# A nanobody against the hemolysin expression modulating protein

The target was the hemolysin expression modulating protein of Gammaproteobacteria: MKFIESIKDKENLQKKYLMRFRRCSSLDTLEKVFDSLRDKLSGKELDAMMSASDHRRAEITHNTLWDKVPASAWRNVK

The starting binder was this nanobody: QVQLVESGGGLVQAGGSLRLACIASGRTFGTNAMAWFRQAPGKEREFVAAIRILRPYPYYGESVKGRFTISRDNAKNTVYLQMNRLKPEDTAVYFCAALDLYGSSSIKSDDAEFWGQGTQVTVSS

Folding the sequences together gives this model.
């Protein structure tokens, strides 16, 4: 139960930060928000934010929104 | 095609140090993280450490926290594992892996898309 709840909490945190990053339409803006959050966050919240930032970098790079980034998309993300 | 080549393994006395390297060649961007796993004889493959490729951020298995440091040289597509204060229980074949940490709640060997052939680390008492 605790393990399943921890997974759900991280997924919810990741979605929270993805929606925040979806306000960013450029990589430059995304990186500024990312740097600020990285300085403030720790633990599971930081981990969730790191995952969401990579997701949004992939979306901006490909000009496409995804629920799950396809594995092939990572080839072009910087 | 991604190829992962490990190096730096060997025999060392307990308390000593080793530095492993994993060099990625070919297409290196099918995944968003690189990791080290290890497997001792008769045991399951165990997560050791991982690092995100796009913006470096390290993760460590509980048994190695504070002793091992993972790092990346983006210019050379190389990931390092600095292993300090080695113990006999660190004896294993160490495998480099490329994997996707996006969306994953834990780091598992099942998440690895590519594996190296492994490098032997032996820590004598």
């Amino acid at each position: 139960m605790k393990f399943i709840e921890s997974i759900k909490d991280k997924e919810n945190l990741q979605k929270k930060y993805l929606m925040r990053f979806r306000r960013c339409s450029s990589l430059d803006t995304l990186e500024k928000v990312f740097d600020s959050l990285r300085d403030k966050l720790s633990g599971k919240e930081l981990d969730a934010m790191m995952s969401a930032s990579d997701h949004r970098r992939a979306e901006i790079t490909h000009n496409t929104l995804w629920d799950k980034v396809p594995a092939s998309a990572w080839r072009n993300v910087k | 095609q991604v190829q992962l080549v490990e190096s730096g393994g060997g025999l060392v006395q307990a308390g000593g140090s080793l530095r492993l390297a994993c060099i990625a060649s070919g297409r290196t961007f099918g995944t968003n993280a690189m990791a080290w796993f290890r497997q001792a004889p008769g045991k399951e493959r165990e997560f050791v450490a991982a690092i995100r490729i796009l913006r470096p951020y390290p993760y460590y298995g509980e048994s190695v926290k504070g002793r091992f440091t993972i790092s990346r040289d983006n210019a050379k597509n190389t990931v390092y594992l600095q292993m300090n204060r080695l113990k006999p229980e660190d004896t294993a074949v160490y495998f480099c892996a490329a994997l996707d940490l996006y969306g994953s709640s834990s780091i598992k060997s099942d998440d690895a898309e590519f594996w190296g052939q492994g490098t032997q680390v032996t820590v004598s008492s």

The site was largely helical. It offered charged target residues such as Glu11, Glu31, Asp47, Asp54 and Arg75, along with nonpolar surfaces on Phe34, Leu46, Met50 and Trp74. We numbered each chain sequentially, without an antibody scheme.

The structures and their effects on binding were all computed, and none was tested experimentally. Each candidate was built on the running best and compared with it.

## The CDR2 arginine and the rim

We began with Arg55Ala in CDR2, and the predicted grip on the target loosened sharply. The arginine had formed a salt bridge with target Glu31, lain against Phe34 and Arg57, and hydrogen-bonded to the backbone of Lys78. Alanine has neither the reach nor the charge for that job, and the complex could not be modeled reliably.

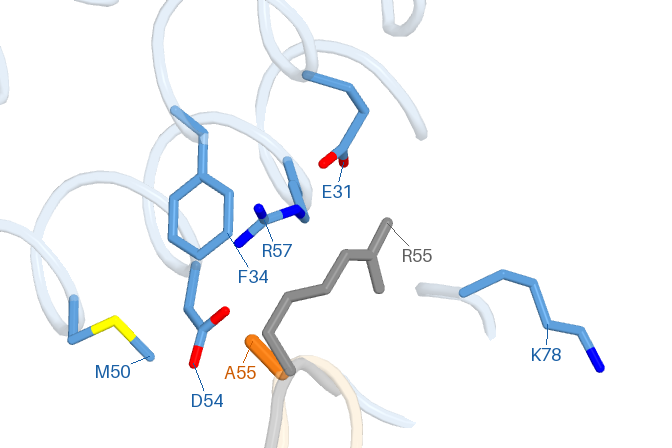
Arg55Ala near target Glu31, Phe34, Arg57 and Lys78, with the old side chain gray, the new one orange and target residues blue. These views use one predicted model apiece and draw its polar contacts as dashes; some don't hold up in repeat predictions, and the text doesn't count them.

Arg27Lys in CDR1 together with Ser105Ala in CDR3 produced tighter predicted binding. Arg27 had pressed against target Arg75, positive against positive, whereas lysine made no consistent contact. Position 105 only grazed target Lys10, before and after. Binder Tyr102 gained a hydrogen bond to the backbone of target Val69, while binder Arg52 and Tyr59 let go of target Asp47. Eased repulsion may have helped, but neither mutation was tested alone. Both were carried forward.

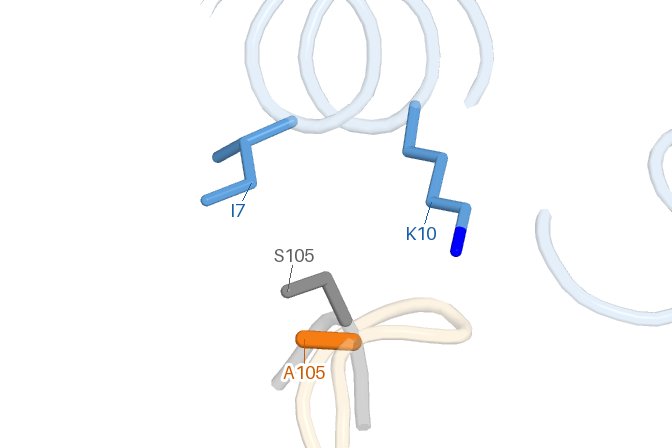
Ser105Ala beside target Ile7 and Lys10.

## Around target Trp74 and Arg75

Introduced into this binder, Thr31Gln was a major setback for predicted binding. The CDR1 threonine had only brushed target Trp74, and glutamine found no lasting partner. So faint a contact does not explain so large a loss.

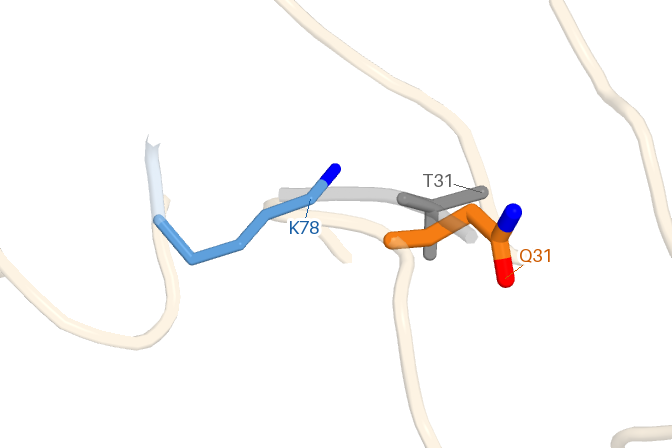
Thr31Gln with target Lys78, the old binder overlaid on the new pose.

Asp100Trp in CDR3 was a heavy loss for computed binding. In the running best, the aspartate hydrogen-bonded to target Trp74. A bulky indole could not accept that bond in the same way and may have crowded the site. No convincing pose emerged.

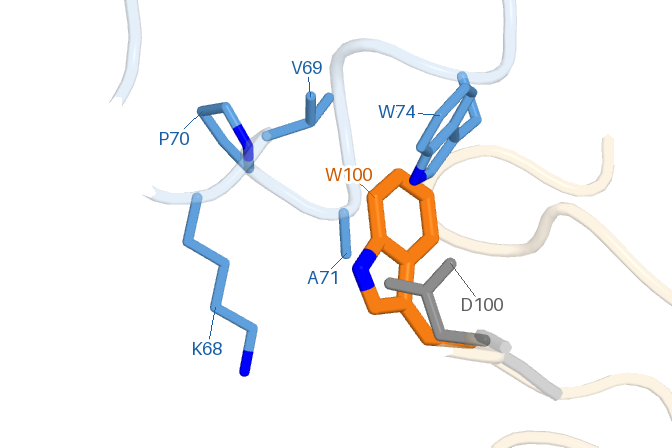
Asp100Trp near target Val69, Pro70, Ala71 and Trp74.

With Asn32Ser in place, the target was predicted to be engaged far worse than by the running best. This CDR1 asparagine had rested on target Trp74. Serine is also polar, but perhaps too short to meet the ring, and the binder's placement became uncertain.

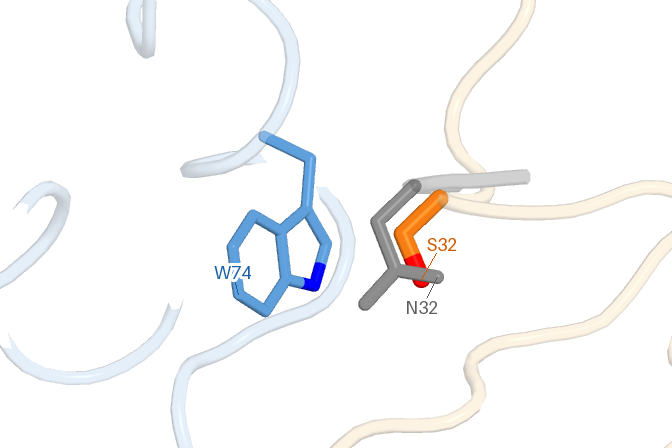
Asn32Ser next to target Trp74.

The Phe29Leu change in CDR1 seemed to do essentially nothing to predicted binding. Phe29 had made a backbone-to-backbone hydrogen bond with target Arg75, and leucine kept no regular contact. Apparently both that bond and the aromatic ring were dispensable. We stayed with phenylalanine.

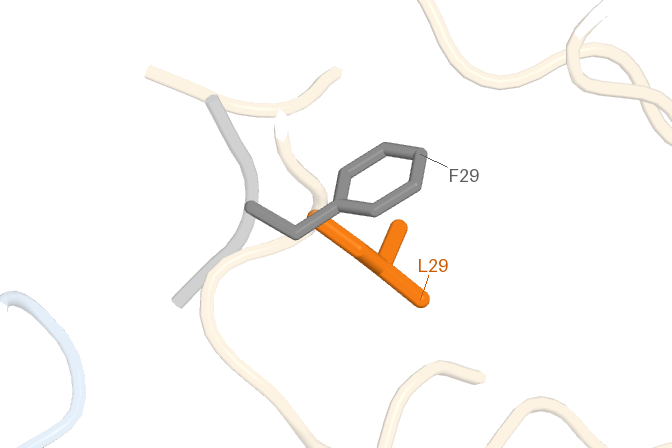
Phe29Leu, with no target residue near enough to draw.

## Across the three binding loops

The modeled grip of the Gly103Glu variant loosened greatly. The backbone of this CDR3 glycine had hydrogen-bonded to target Gln14 and Ser51, and the variant had no dependable pose. Glutamate would have brought a negative charge near target Glu11, so repulsion was a plausible cause.

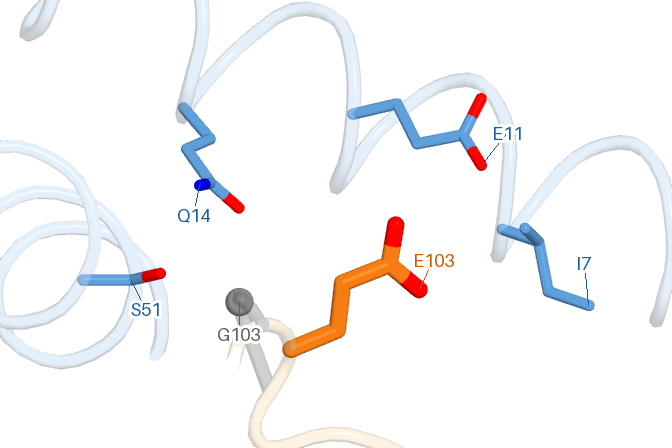
Gly103Glu among target Glu11, Gln14 and Ser51.

Tyr57Pro in CDR2, compared with the running best, produced much looser predicted binding. Tyrosine had suited this mixed surface, its ring covering target Leu46 and Met50 while the residue also hydrogen-bonded to Asp47. Proline removed the aromatic ring and constrained the backbone, either of which could explain why no clear binding arrangement remained.

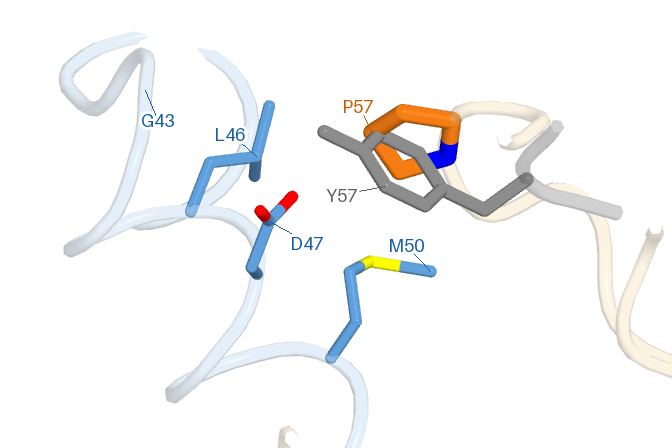
Tyr57Pro facing target Leu46, Asp47 and Met50.

Gly30Asp and Thr31Ile, introduced together in CDR1, were a severe setback in the prediction. Gly30 had skimmed target Ala71 and Trp74, and Thr31 had skimmed Trp74. The variant could not be placed with confidence. Added charge or added bulk might have been responsible, but we could not assign the loss to either mutation.

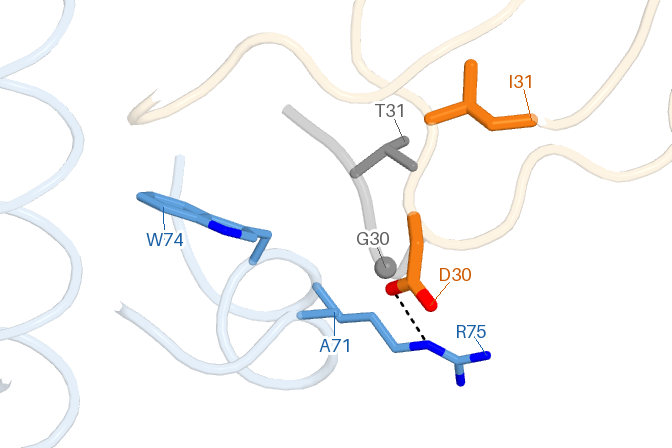
Gly30Asp and Thr31Ile near target Ala71, Trp74 and Arg75.

Thr31Val was predicted to be binding-neutral. Valine, nearly the same shape as threonine, kept the light touch on target Trp74. Elsewhere, binder Tyr59 regained its hydrogen bond to target Asp47, and binder Tyr102 lost its bond to Val69. Set beside the glutamine result, this suggested that compactness mattered more here than the hydroxyl. Threonine stayed.

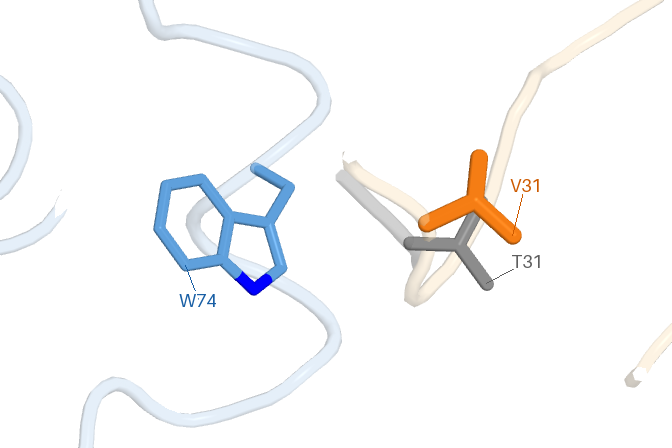
Thr31Val beside target Trp74.

With Leu54Ile in place, the target was engaged far worse in the model. This CDR2 leucine had nestled among target Asp54, Trp74, Val77 and Lys78, and isoleucine yielded no trustworthy pose. The two are equally large and hydrophobic, but isoleucine branches closer to the backbone, so the pocket probably selected for shape.

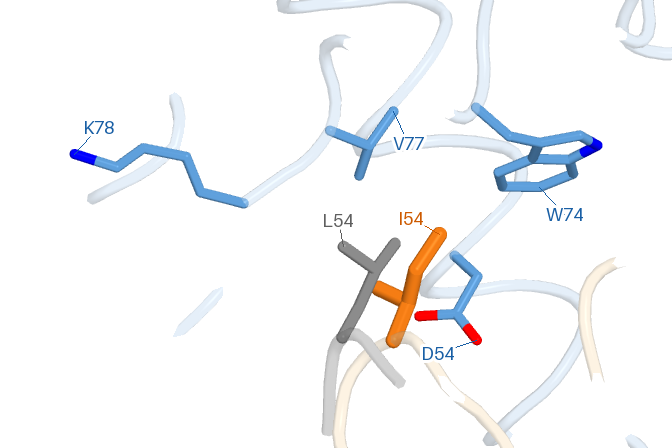
Leu54Ile among target Asp54, Trp74, Val77 and Lys78.

The combination of Pro56Asn in CDR2 and Asp100Pro in CDR3 seemed to hurt predicted binding badly. The backbone of Pro56 had hydrogen-bonded to target Arg38, and Asp100 to target Trp74. Moving prolines could have reshaped both loops, and the aspartate's carboxylate was gone again. The pose was unresolved, and the two effects could not be separated.

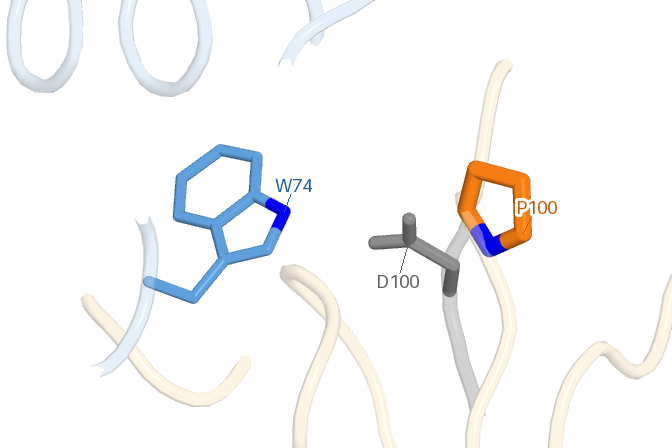
Asp100Pro next to target Trp74.

The predicted grip of the Asn32Trp variant was far looser. Where asparagine had lain against target Trp74, tryptophan gave no credible complex. Since both a smaller and a larger residue had fared poorly, this CDR1 position appeared to need asparagine's particular size or its amide.

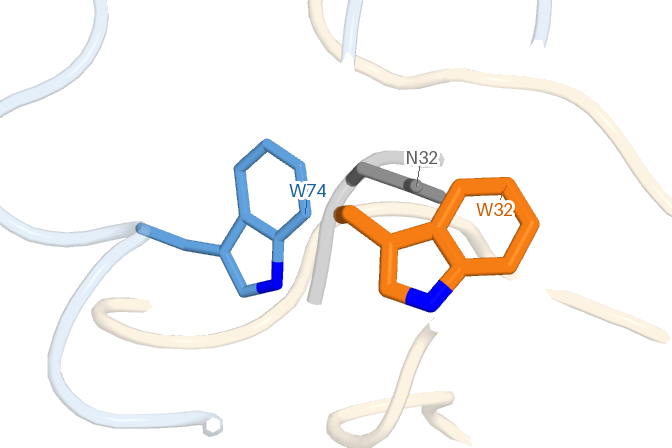
Asn32Trp beside target Trp74.

## From target Glu11 to the C-terminal tail

Gly103His, compared with the running best, produced tighter computed binding and was carried forward. Glycine's backbone bonds to target Gln14 and Ser51 gave way to histidine packing against Glu11. Target Asp47 also gained hydrogen bonds from binder Tyr59 and Ser104, plus packing from Tyr59. So there was room for a side chain at 103, and glutamate's trouble had more likely been its charge.

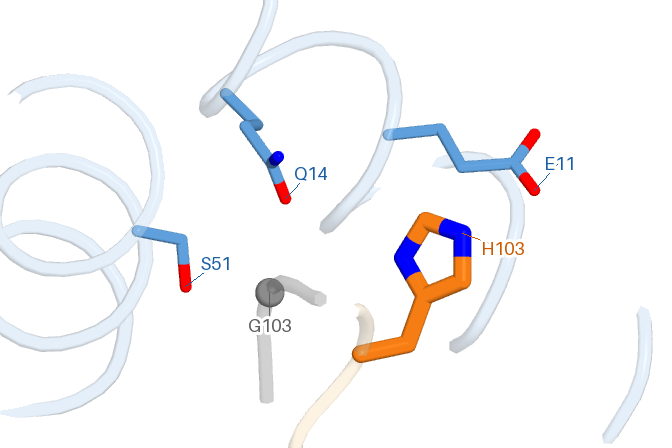
Gly103His among target Glu11, Gln14 and Ser51.

Introduced into this new running best, Pro56Met was a large setback for predicted binding. Proline had only just reached target Met50, and methionine held no stable contact. Neighboring binder Tyr57 also stopped packing against target Asp47. Proline's value may have lain in holding CDR2 in shape.

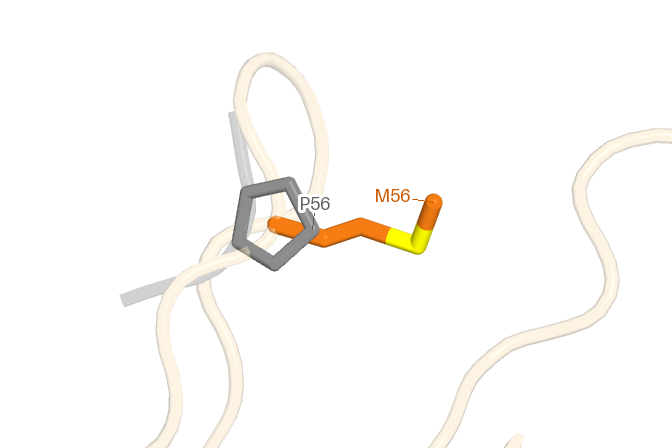
Pro56Met, with no target residue within drawing range.

Gly30Thr in CDR1 was a gain for predicted binding, and it was kept. Glycine had made only glancing contact with target Ala71 and Trp74, while threonine settled against Arg75. A small, uncharged side chain probably added contact surface without the repulsion a positive residue would meet there.

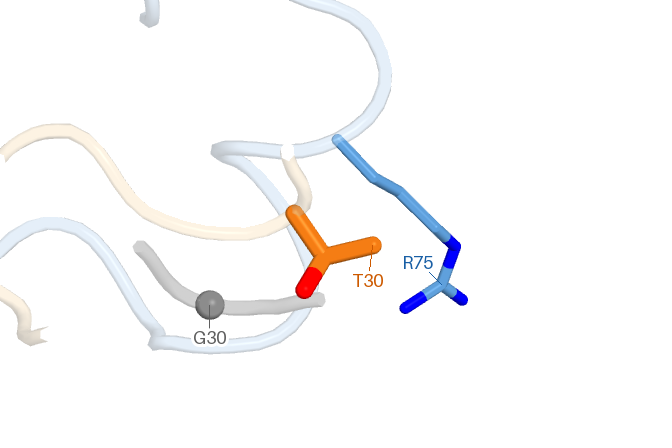
Gly30Thr by target Arg75, the old binder overlaid on the new pose.

With Arg55Asp in place, the target was predicted to be engaged much worse than by the running best. The arginine had still bridged to target Glu31 and contacted Phe34, Arg57 and the Lys78 backbone, while aspartate left no reliable pose. A negative charge might have seemed a good match for target Arg57. As with alanine, though, losing the long, positive side chain apparently mattered more.

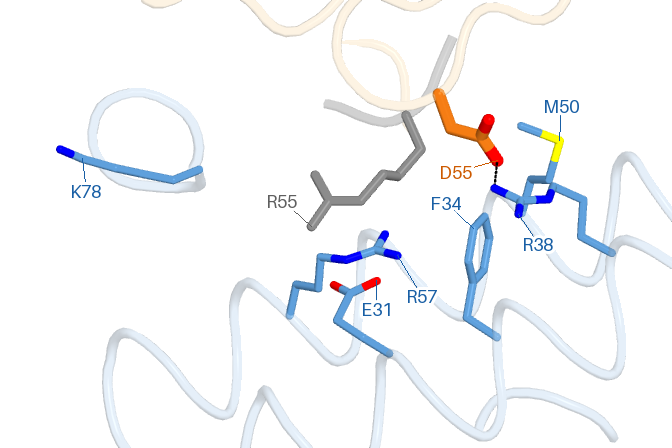
Arg55Asp near target Glu31, Phe34, Arg57 and Lys78.

## The whole interface

The best design carried Arg27Lys, Gly30Thr, Gly103His and Ser105Ala. It was predicted to bind far better than the starting nanobody, with a confidently modeled interface.

Its sequence was: QVQLVESGGGLVQAGGSLRLACIASGKTFTTNAMAWFRQAPGKEREFVAAIRILRPYPYYGESVKGRFTISRDNAKNTVYLQMNRLKPEDTAVYFCAALDLYHSASIKSDDAEFWGQGTQVTVSS

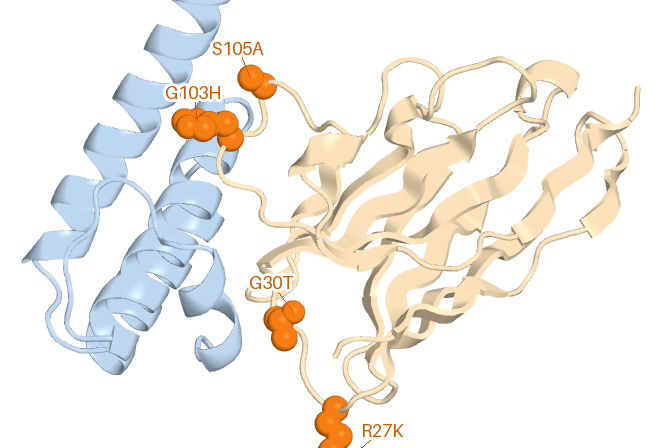
The final complex, with the target pale blue, the binder pale orange and the mutated side chains as orange spheres.

So what did this target want? The predictions favored an intact CDR2, with a long, positive Arg55 reaching target Glu31, Leu54 fitting beside target Trp74 and Val77, a rigid Pro56, and an aromatic Tyr57 over target Leu46 and Met50. Against target Trp74, they favored the binder's modestly sized, polar Asn32 and Asp100. Binder Arg52 paired with target Asp54, Tyr59 bonded to Asp47, and Tyr102 lay against Lys68, Val69 and Trp74, though those three binder positions were never varied.

The predicted gains came at the edges, from threonine at binder position 30 against target Arg75, histidine at 103 against target Glu11, and the pairing of Lys27 with Ala105. Position 31 did best with a compact threonine or valine. The models argued against a negative charge at binder positions 55 or 103, tryptophan at 32 or 100, and removing proline from 56 or adding it at 57. Even a swap as mild as isoleucine for Leu54 was predicted to be costly.